# Reading a nanobody interface on NrdH-redoxin

The surface this nanobody covers on NrdH-redoxin, a protein from TACK group archaea, consists of a helix and the loops and strands beside it. Nothing here is measured: every structure and every effect on binding is a prediction.

Target sequence: MERIKRKLRVYTTPKCIRCRQLKRWLKIKGFEFEELDLSNTEVQADLVMKDVYSTSSPILEVGKRFIMANEIFEGERLNEKVLQEALEASSR

Starting nanobody: QVQLQESGGGLVQAGGSLRLSCAAAGRTSGIVNVGWFRQAPGKEREFVGTMRLRRGSTYYADSVKGRFIISRDNAKNTVYLQMNSLKPEDTAVYYCAALVDSEDGDYYDDYWGQGTQVTVSS

Modelled complex:
């Protein structure tokens, strides 16, 4: 399913296991997304402009909403309920 | 569309002060945040500070905290950067940027000025 109404961005760091888990889940569900490197100072500057000051990866941007790593994951597992709710709201 | 124009740059001795201005034109009612950034030759663009226009709250990079102050004049659609206790390492092109709510409300867009040169001599 290719229908996403709003852009998705995934902010990652190198060698990030949680980032790979999130990206895989998004790909399996059929979502397209832009990947941005949190270690890049230009990326950090853009996030600060949007009032995002955390650098804990991953971060998922859906429209105007930012979902932080501690919301994306519950322990070692993806919080699929949180992810599904955020993605369904953006597709309206 | 939002257009941003920086002014106020120049040459100043270390320990001195400068005040930069960022004048906004166009769809200014959509601006929600304004930020200051800088780029020295051969280096990446660096965050300096931001202001949320609704509440006036500010946030600064550690390297400038206590020395730089962001303020605004809503009547002139202008945001300022007061730079005090300037050091040679503050030498850079300074840019203002505006975060703007999109027309349909679904995204934020950002717009950048052309930059103004600040040179701090030792």
């Amino acid at each position: 399913m290719e229908r996403i109404k709003r852009k998705l961005r995934v902010y990652t760091t190198p060698k990030c296991i949680r980032c790979r888990q999130l990206k895989r889940w998004l790909k399996i569900k059929g979502f397209e997304f832009e990947e941005l490197d949190l270690s890049n100072t230009e990326v950090q500057a853009d996030l600060v402009m949007k009032d995002v000051y955390s650098t804990s990866s991953p971060i998922l941007e859906v429209g105007k909403r930012f979902i932080m790593a501690n919301e994306i994951f519950e322990g070692e597992r993806l919080n699929e309920k949180v992810l599904q709710e955020a993605l369904e709201a953006s597709s309206r | 569309q939002v257009q941003l124009q920086e002014s106020g740059g120049g040459l100043v001795q270390a320990g001195g002060s400068l005040r930069l201005s960022c004048a906004a034109a166009g769809r200014t009612s959509g601006i929600v945040n304004v930020g200051w950034f800088r780029q020295a030759p051969g280096k990446e663009r660096e965050f300096v500070g931001t202001m949320r226009l609704r509440r006036g709250s500010t946030y600064y990079a550690d390297s400038v905290k206590g020395r730089f102050i962001i303020s605004r004049d809503n009547a002139k659609n202008t945001v300022y950067l007061q730079m005090n206790s300037l050091k040679p390492e503050d030498t850079a092109v300074y840019y203002c940027a505006a975060l703007v709510d999109s027309e349909d409300g679904d995204y934020y867009d950002d717009y950048w000025g052309q930059g103004t040169q600040v040179t701090v001599s030792s």

Numbering runs sequentially along each chain, without an antibody scheme. Replacements are always in the binder, and each variant is built on and compared with the template, the best design so far.

## p.Arg52Lys

The p.Arg52Lys replacement is expected to leave binding about as it is. In CDR2, lysine keeps arginine's packing and salt bridge with target Asp51, so either positive side chain seems to serve. Binder Asn33 loses its hydrogen bond to that aspartate. The template stays.

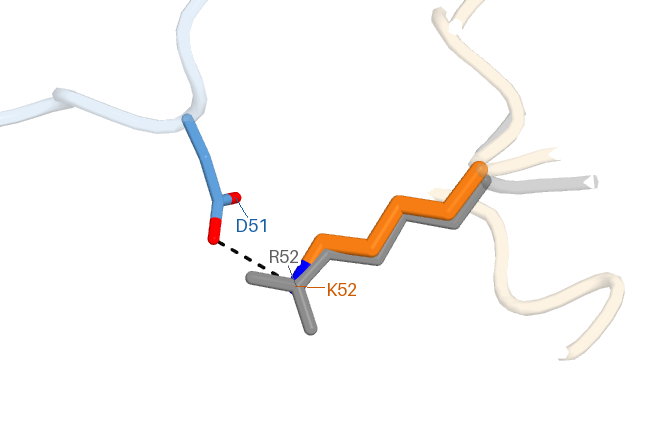
p.Arg52Lys beside target Asp51, with the old side chain gray, the new one orange and target residues blue. Only one of the repeated predictions is pictured each time, with dashes for its possible hydrogen bonds; some don't hold up in repeat predictions, and the text doesn't count them.

## p.Asn33Lys

For p.Asn33Lys, the predicted verdict is strongly beneficial. In CDR1, asparagine hydrogen-bonds to target Asp51 and the Met49 backbone. Lysine keeps the backbone bond, packs against Met49 and forms a salt bridge with Asp51. Its long stem and charged tip probably suit these greasy and acidic neighbours. Elsewhere, binder Asp109 gains a salt bridge to target Arg9, while binder Asp106 loses its bridge to target Arg6. This becomes the template.

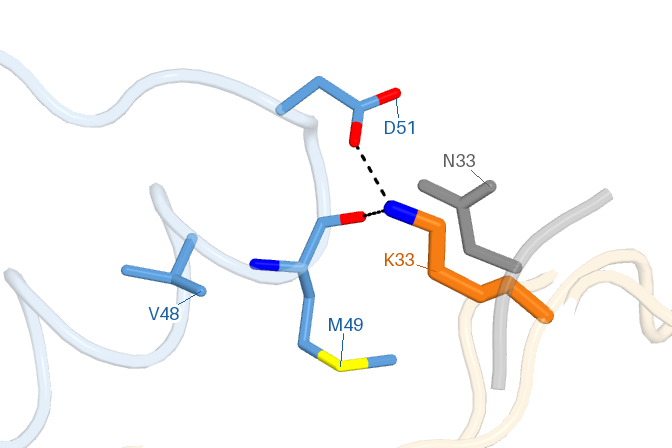
p.Asn33Lys with target Val48, Met49 and Asp51.

## p.Leu99Arg

Against the template, p.Leu99Arg ranks far lower for predicted binding. Leucine in CDR3 rests against target Met49 and Lys50, whereas the arginine variant has no reliable docking arrangement. A positive charge may be unwelcome beside that methionine and lysine.

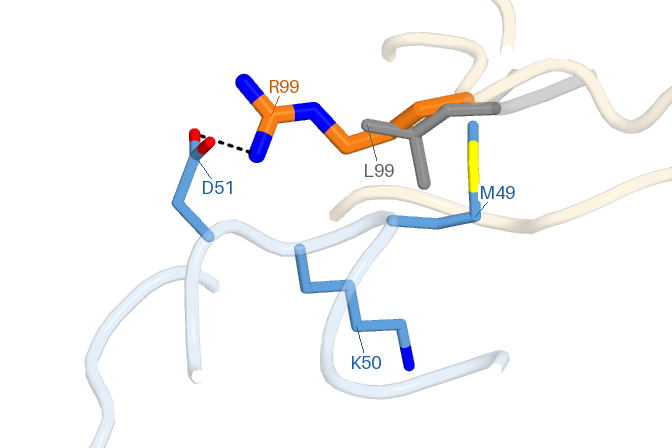
p.Leu99Arg with target Met49, Lys50 and Asp51.

## p.Lys33Trp

The p.Lys33Trp replacement is expected to weaken binding greatly. No dependable complex emerges. Tryptophan cannot reproduce lysine's salt bridge to target Asp51, and its rings may fit poorly beside Met49.

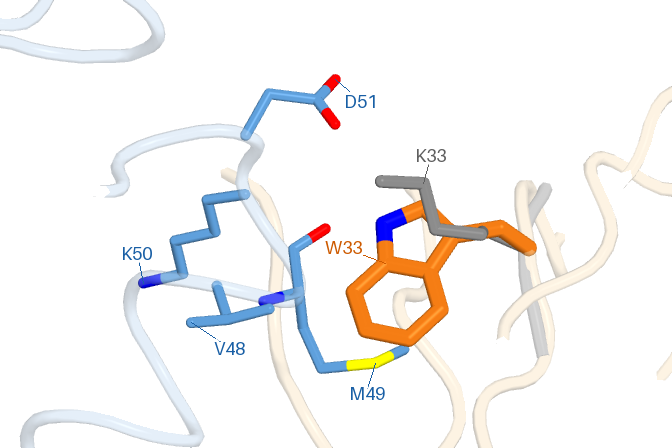
p.Lys33Trp laid onto the earlier design's pose, with target Val48, Met49, Lys50 and Asp51.

## p.Gly105Ser/p.Tyr107Glu

The computed verdict on p.Gly105Ser/p.Tyr107Glu is strongly detrimental. In CDR3, glycine's backbone hydrogen bond to target Lys64 gives way to a glancing serine contact. Glutamate retains tyrosine's packing on target Lys7 and Gly63 and bonds to the Lys7 backbone, but binder Asp109 loses its bridge to target Arg9. Neither replacement can be blamed alone.

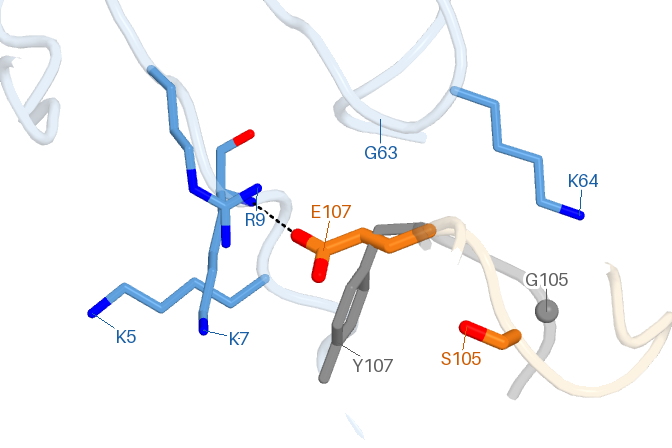
p.Gly105Ser/p.Tyr107Glu with target Lys7, Arg9, Gly63 and Lys64.

## p.Asp109Pro

Compared with the template, p.Asp109Pro ranks far lower for predicted binding, and its placement on the target is uncertain. Proline removes the charge that pairs with target Arg9 and restricts the CDR3 backbone; either could matter.

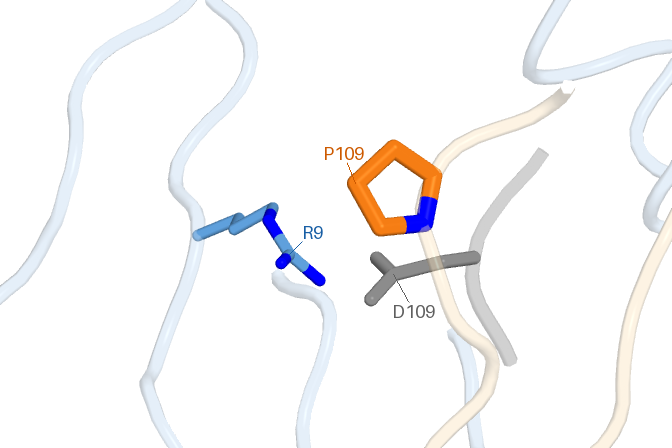
p.Asp109Pro beside target Arg9.

## p.Leu99Ile

The p.Leu99Ile replacement is expected to weaken binding. Both isomers pack against target Met49 and Lys50, so the contacts do not explain the drop. Branching nearer the backbone may fit less well.

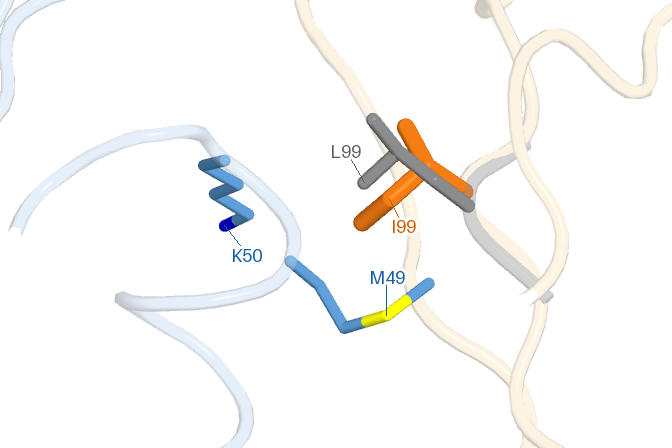
p.Leu99Ile with target Met49 and Lys50.

## p.Lys33Tyr

For p.Lys33Tyr, the predicted verdict is strongly detrimental. Like tryptophan, tyrosine yields no trustworthy pose. This supports the inference that the site by target Met49 and Asp51 prefers a slender, positive side chain to a ring.

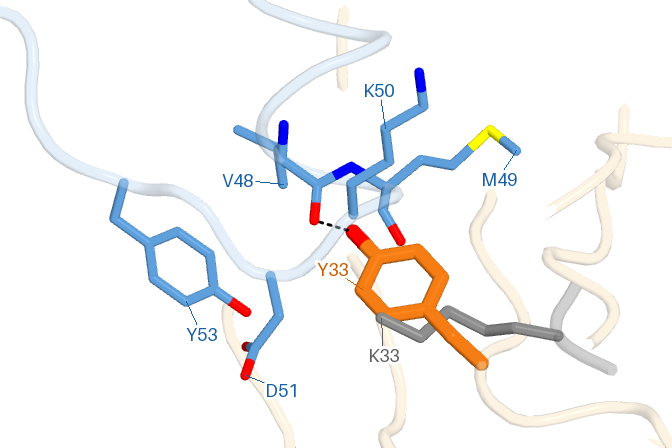
p.Lys33Tyr with target Met49, Asp51 and Tyr53.

## p.Ala97Leu/p.Asp110Tyr

Benchmarked against the template, p.Ala97Leu/p.Asp110Tyr ranks lower for predicted binding. In CDR3, leucine packs on target Met49 as alanine does. Tyrosine removes a negative charge near target Asp46, hydrogen-bonds to it and reaches Lys50. However, binder Phe37 loses contact with target Val48. Added bulk at either position may outweigh the gains.

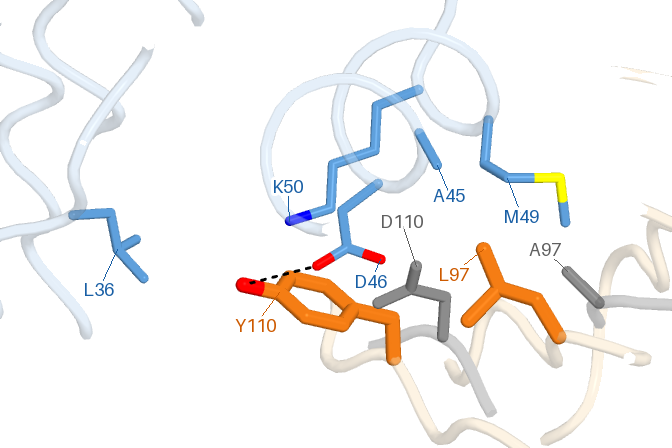
p.Ala97Leu/p.Asp110Tyr with target Asp46, Met49 and Lys50.

## p.Asp110Thr

The p.Asp110Thr replacement is expected to improve binding greatly. Aspartate lies against target Asp46, like charge beside like charge. Threonine packs on target Met49 instead, and binder Arg45 gains packing on target Ala45. Relieving repulsion without adding bulk is the likely benefit. This variant is the new template.

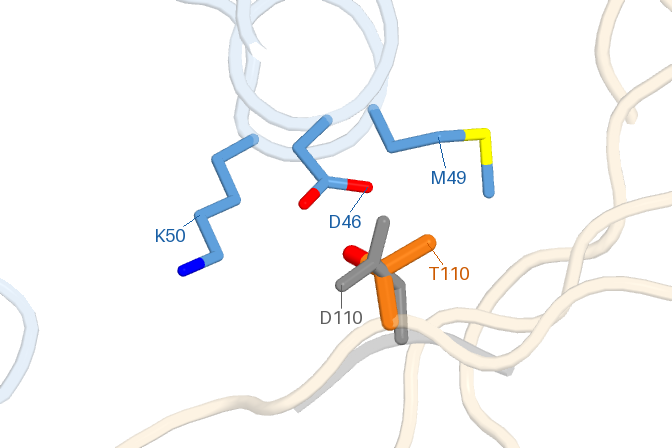
p.Asp110Thr with target Asp46, Met49 and Lys50.

## p.Gly105Ser/p.Thr110Ile

The computed verdict on p.Gly105Ser/p.Thr110Ile is strongly detrimental. Serine again forfeits the backbone bond to target Lys64, merely brushing Ile4. Isoleucine extends threonine's packing from target Met49 to Asp46 and Lys50, but binder Arg45 loses its hold on target Thr41 and Ala45. Serine is suspect, though never tested alone.

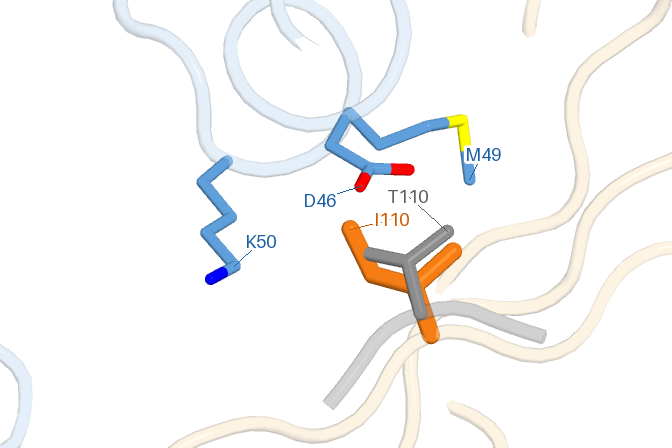
The p.Thr110Ile replacement with target Asp46, Met49 and Lys50.

## p.Asp104Val/p.Tyr107Glu

Against the template, p.Asp104Val/p.Tyr107Glu ranks far lower for predicted binding. In CDR3, Asp104 has no stable partner and valine only grazes target Ile4. Glutamate keeps tyrosine's contact with target Lys7 but loses Gly63. Backbone bonds from binder Gly105 to target Lys64 and binder Tyr108 to target Arg9 also disappear, suggesting that the pair unsettles the loop.

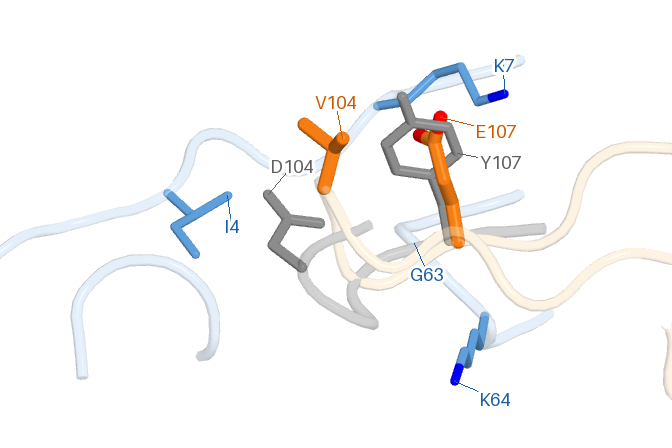
p.Asp104Val/p.Tyr107Glu with target Ile4, Lys7, Gly63 and Lys64.

## p.Thr50Ala/p.Asp106Thr

Together, p.Thr50Ala/p.Asp106Thr are expected to improve binding. In CDR2, alanine gives up threonine's faint contact with target Met49. In CDR3, position 106 trades packing on target Arg6 for a backbone-to-backbone hydrogen bond with Lys64. That bond may secure the loop, although the two effects cannot be separated. Both replacements enter the template.

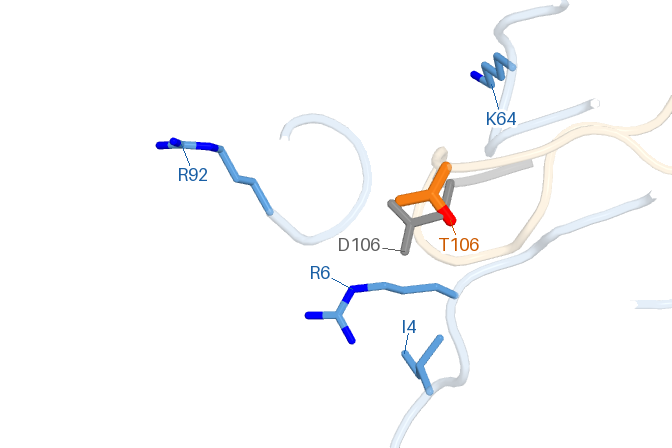
The p.Asp106Thr replacement with target Ile4, Arg6 and Lys64.

## p.Tyr59Gly/p.Leu99Val

For p.Tyr59Gly/p.Leu99Val, the predicted verdict is detrimental. Glycine in CDR2 removes tyrosine's hydrogen bond to target Asp51. Valine, shorter than leucine, still packs on target Met49 but no longer on Lys50. Either loss could contribute.

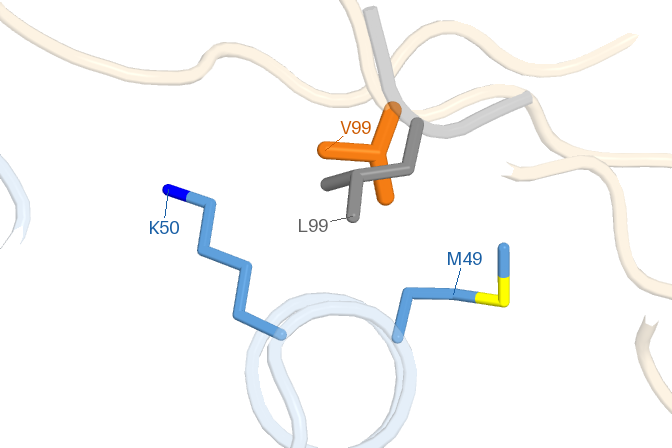
The p.Leu99Val replacement with target Met49 and Lys50.

## p.Thr110His

Compared with the template, p.Thr110His ranks lower for predicted binding. Histidine packs on and hydrogen-bonds to target Asp46, but abandons threonine's contact with Met49, and binder Arg45 loses its packing on target Ala45. The new bond apparently does not repay those losses.

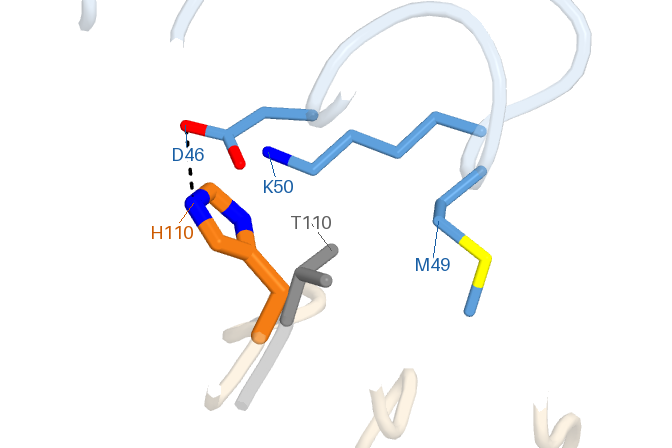
p.Thr110His with target Asp46, Met49 and Lys50.

## p.Asp101Glu

The p.Asp101Glu replacement is expected to leave binding essentially unchanged. Both acids form a salt bridge from CDR3 to target Lys64, and glutamate adds packing there. Side-chain length seems to matter little, and the template keeps aspartate.

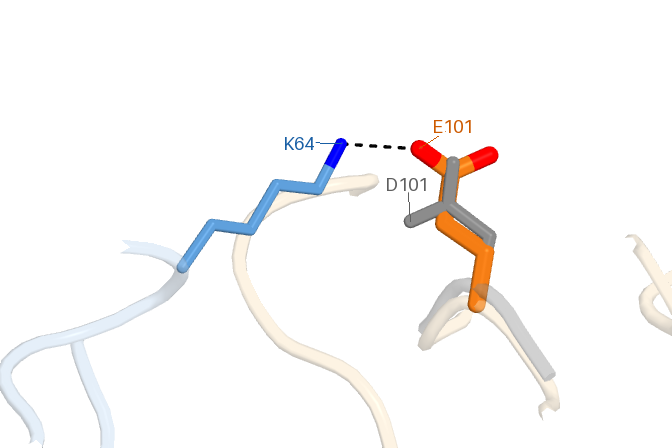
p.Asp101Glu beside target Lys64.

## p.Gly35Gln/p.Asp104Trp

The computed verdict on p.Gly35Gln/p.Asp104Trp is strongly detrimental. Glutamine in CDR1 packs against target Met49, which glycine hardly reaches, while binder Lys33 loses its packing there. Tryptophan skims target Ile4, as aspartate now does, and also Lys5. Binder Glu44 and Arg45 lose packing on the target helix. Crowding near Met49 is plausible, but the pair leaves the cause open.

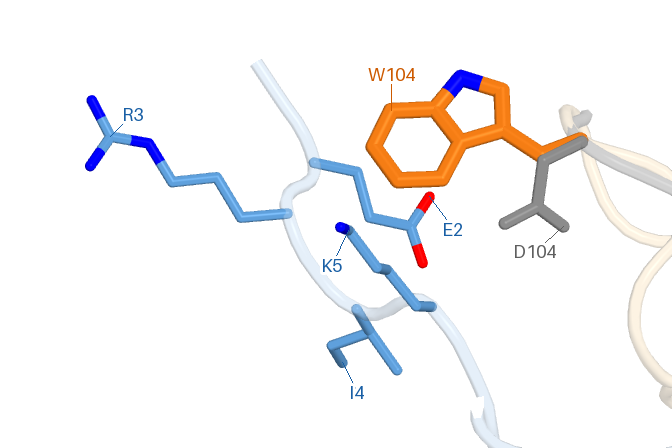
The p.Asp104Trp replacement with target Arg3, Ile4 and Lys5.

## p.Gly105Pro

Benchmarked against the template, p.Gly105Pro ranks lower for predicted binding. Proline packs on target Lys5 but loses glycine's backbone bond to Lys64. Since serine variants also lose it, that bond may depend on glycine's conformational freedom.

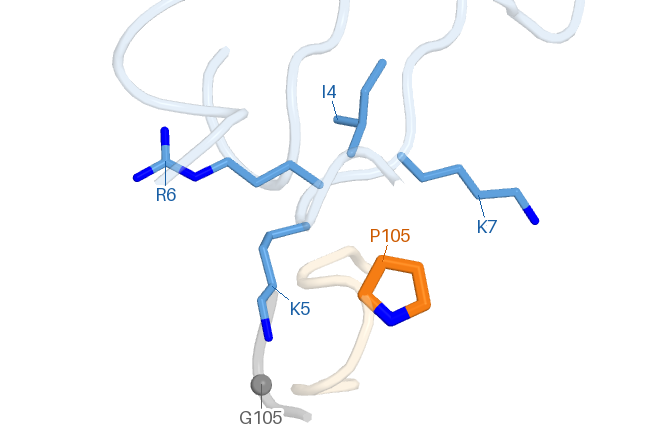
p.Gly105Pro with target Ile4, Lys5 and Arg6, the old binder laid onto the new pose.

## p.Gly35Arg

The p.Gly35Arg replacement is expected to weaken binding greatly. Arginine presses on target Met49 where glycine leaves room, and the binder shifts. Binder Phe37 loses contact with target Ala45 and Val48, and binder Glu44 with target Thr41. A long side chain here probably props the surfaces apart.

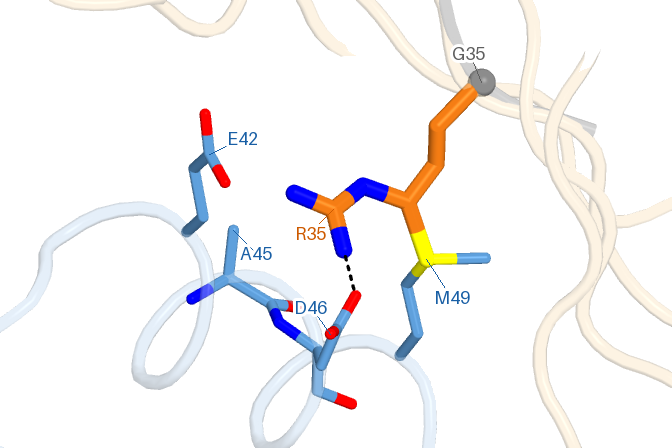
p.Gly35Arg with target Ala45, Asp46 and Met49, the old binder laid onto the new pose.

## The final design and what the target wants

The best design carries p.Asn33Lys/p.Thr50Ala/p.Asp106Thr/p.Asp110Thr. It has a confidently modelled interface and is predicted to bind far better than the start.

Final nanobody: QVQLQESGGGLVQAGGSLRLSCAAAGRTSGIVKVGWFRQAPGKEREFVGAMRLRRGSTYYADSVKGRFIISRDNAKNTVYLQMNSLKPEDTAVYYCAALVDSEDGTYYDTYWGQGTQVTVSS

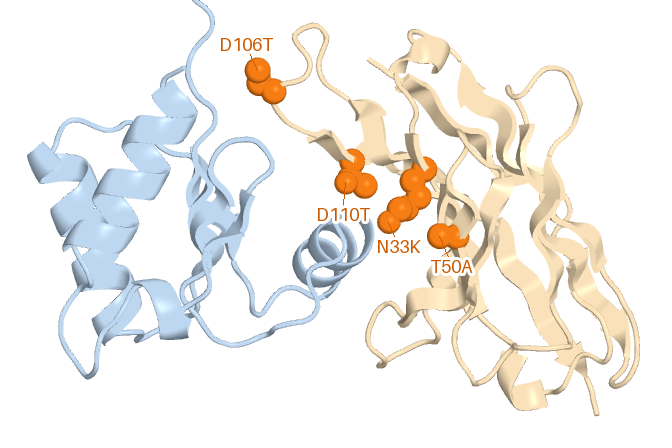
The final complex, with the target pale blue, the binder pale orange and side chains that differ from the start as orange spheres.

The predictions favor close, uncrowded packing on the target helix around Ala45, Val48 and Met49. Binder framework residues Phe37, Phe47 and Trp112 supply aromatic surfaces, while Arg45 pairs with target Glu42. Around Met49, the preferred binder residues are leucine at 99, glycine at 35 and small, uncharged threonine at 110.

At the edges, the predictions favor complementary charges: binder Lys33 for target Asp51, binder Asp109 for target Arg9, and either acid at binder position 101 for target Lys64. Binder Gly105 and Thr106 hold Lys64 through backbone bonds, with Tyr107 and Tyr108 packing alongside.

The binder changes to avoid are aromatic rings at 33, long side chains at 35, arginine or isoleucine at 99, proline at 105 or 109, and an acid or bulky ring at 110, facing target Asp46.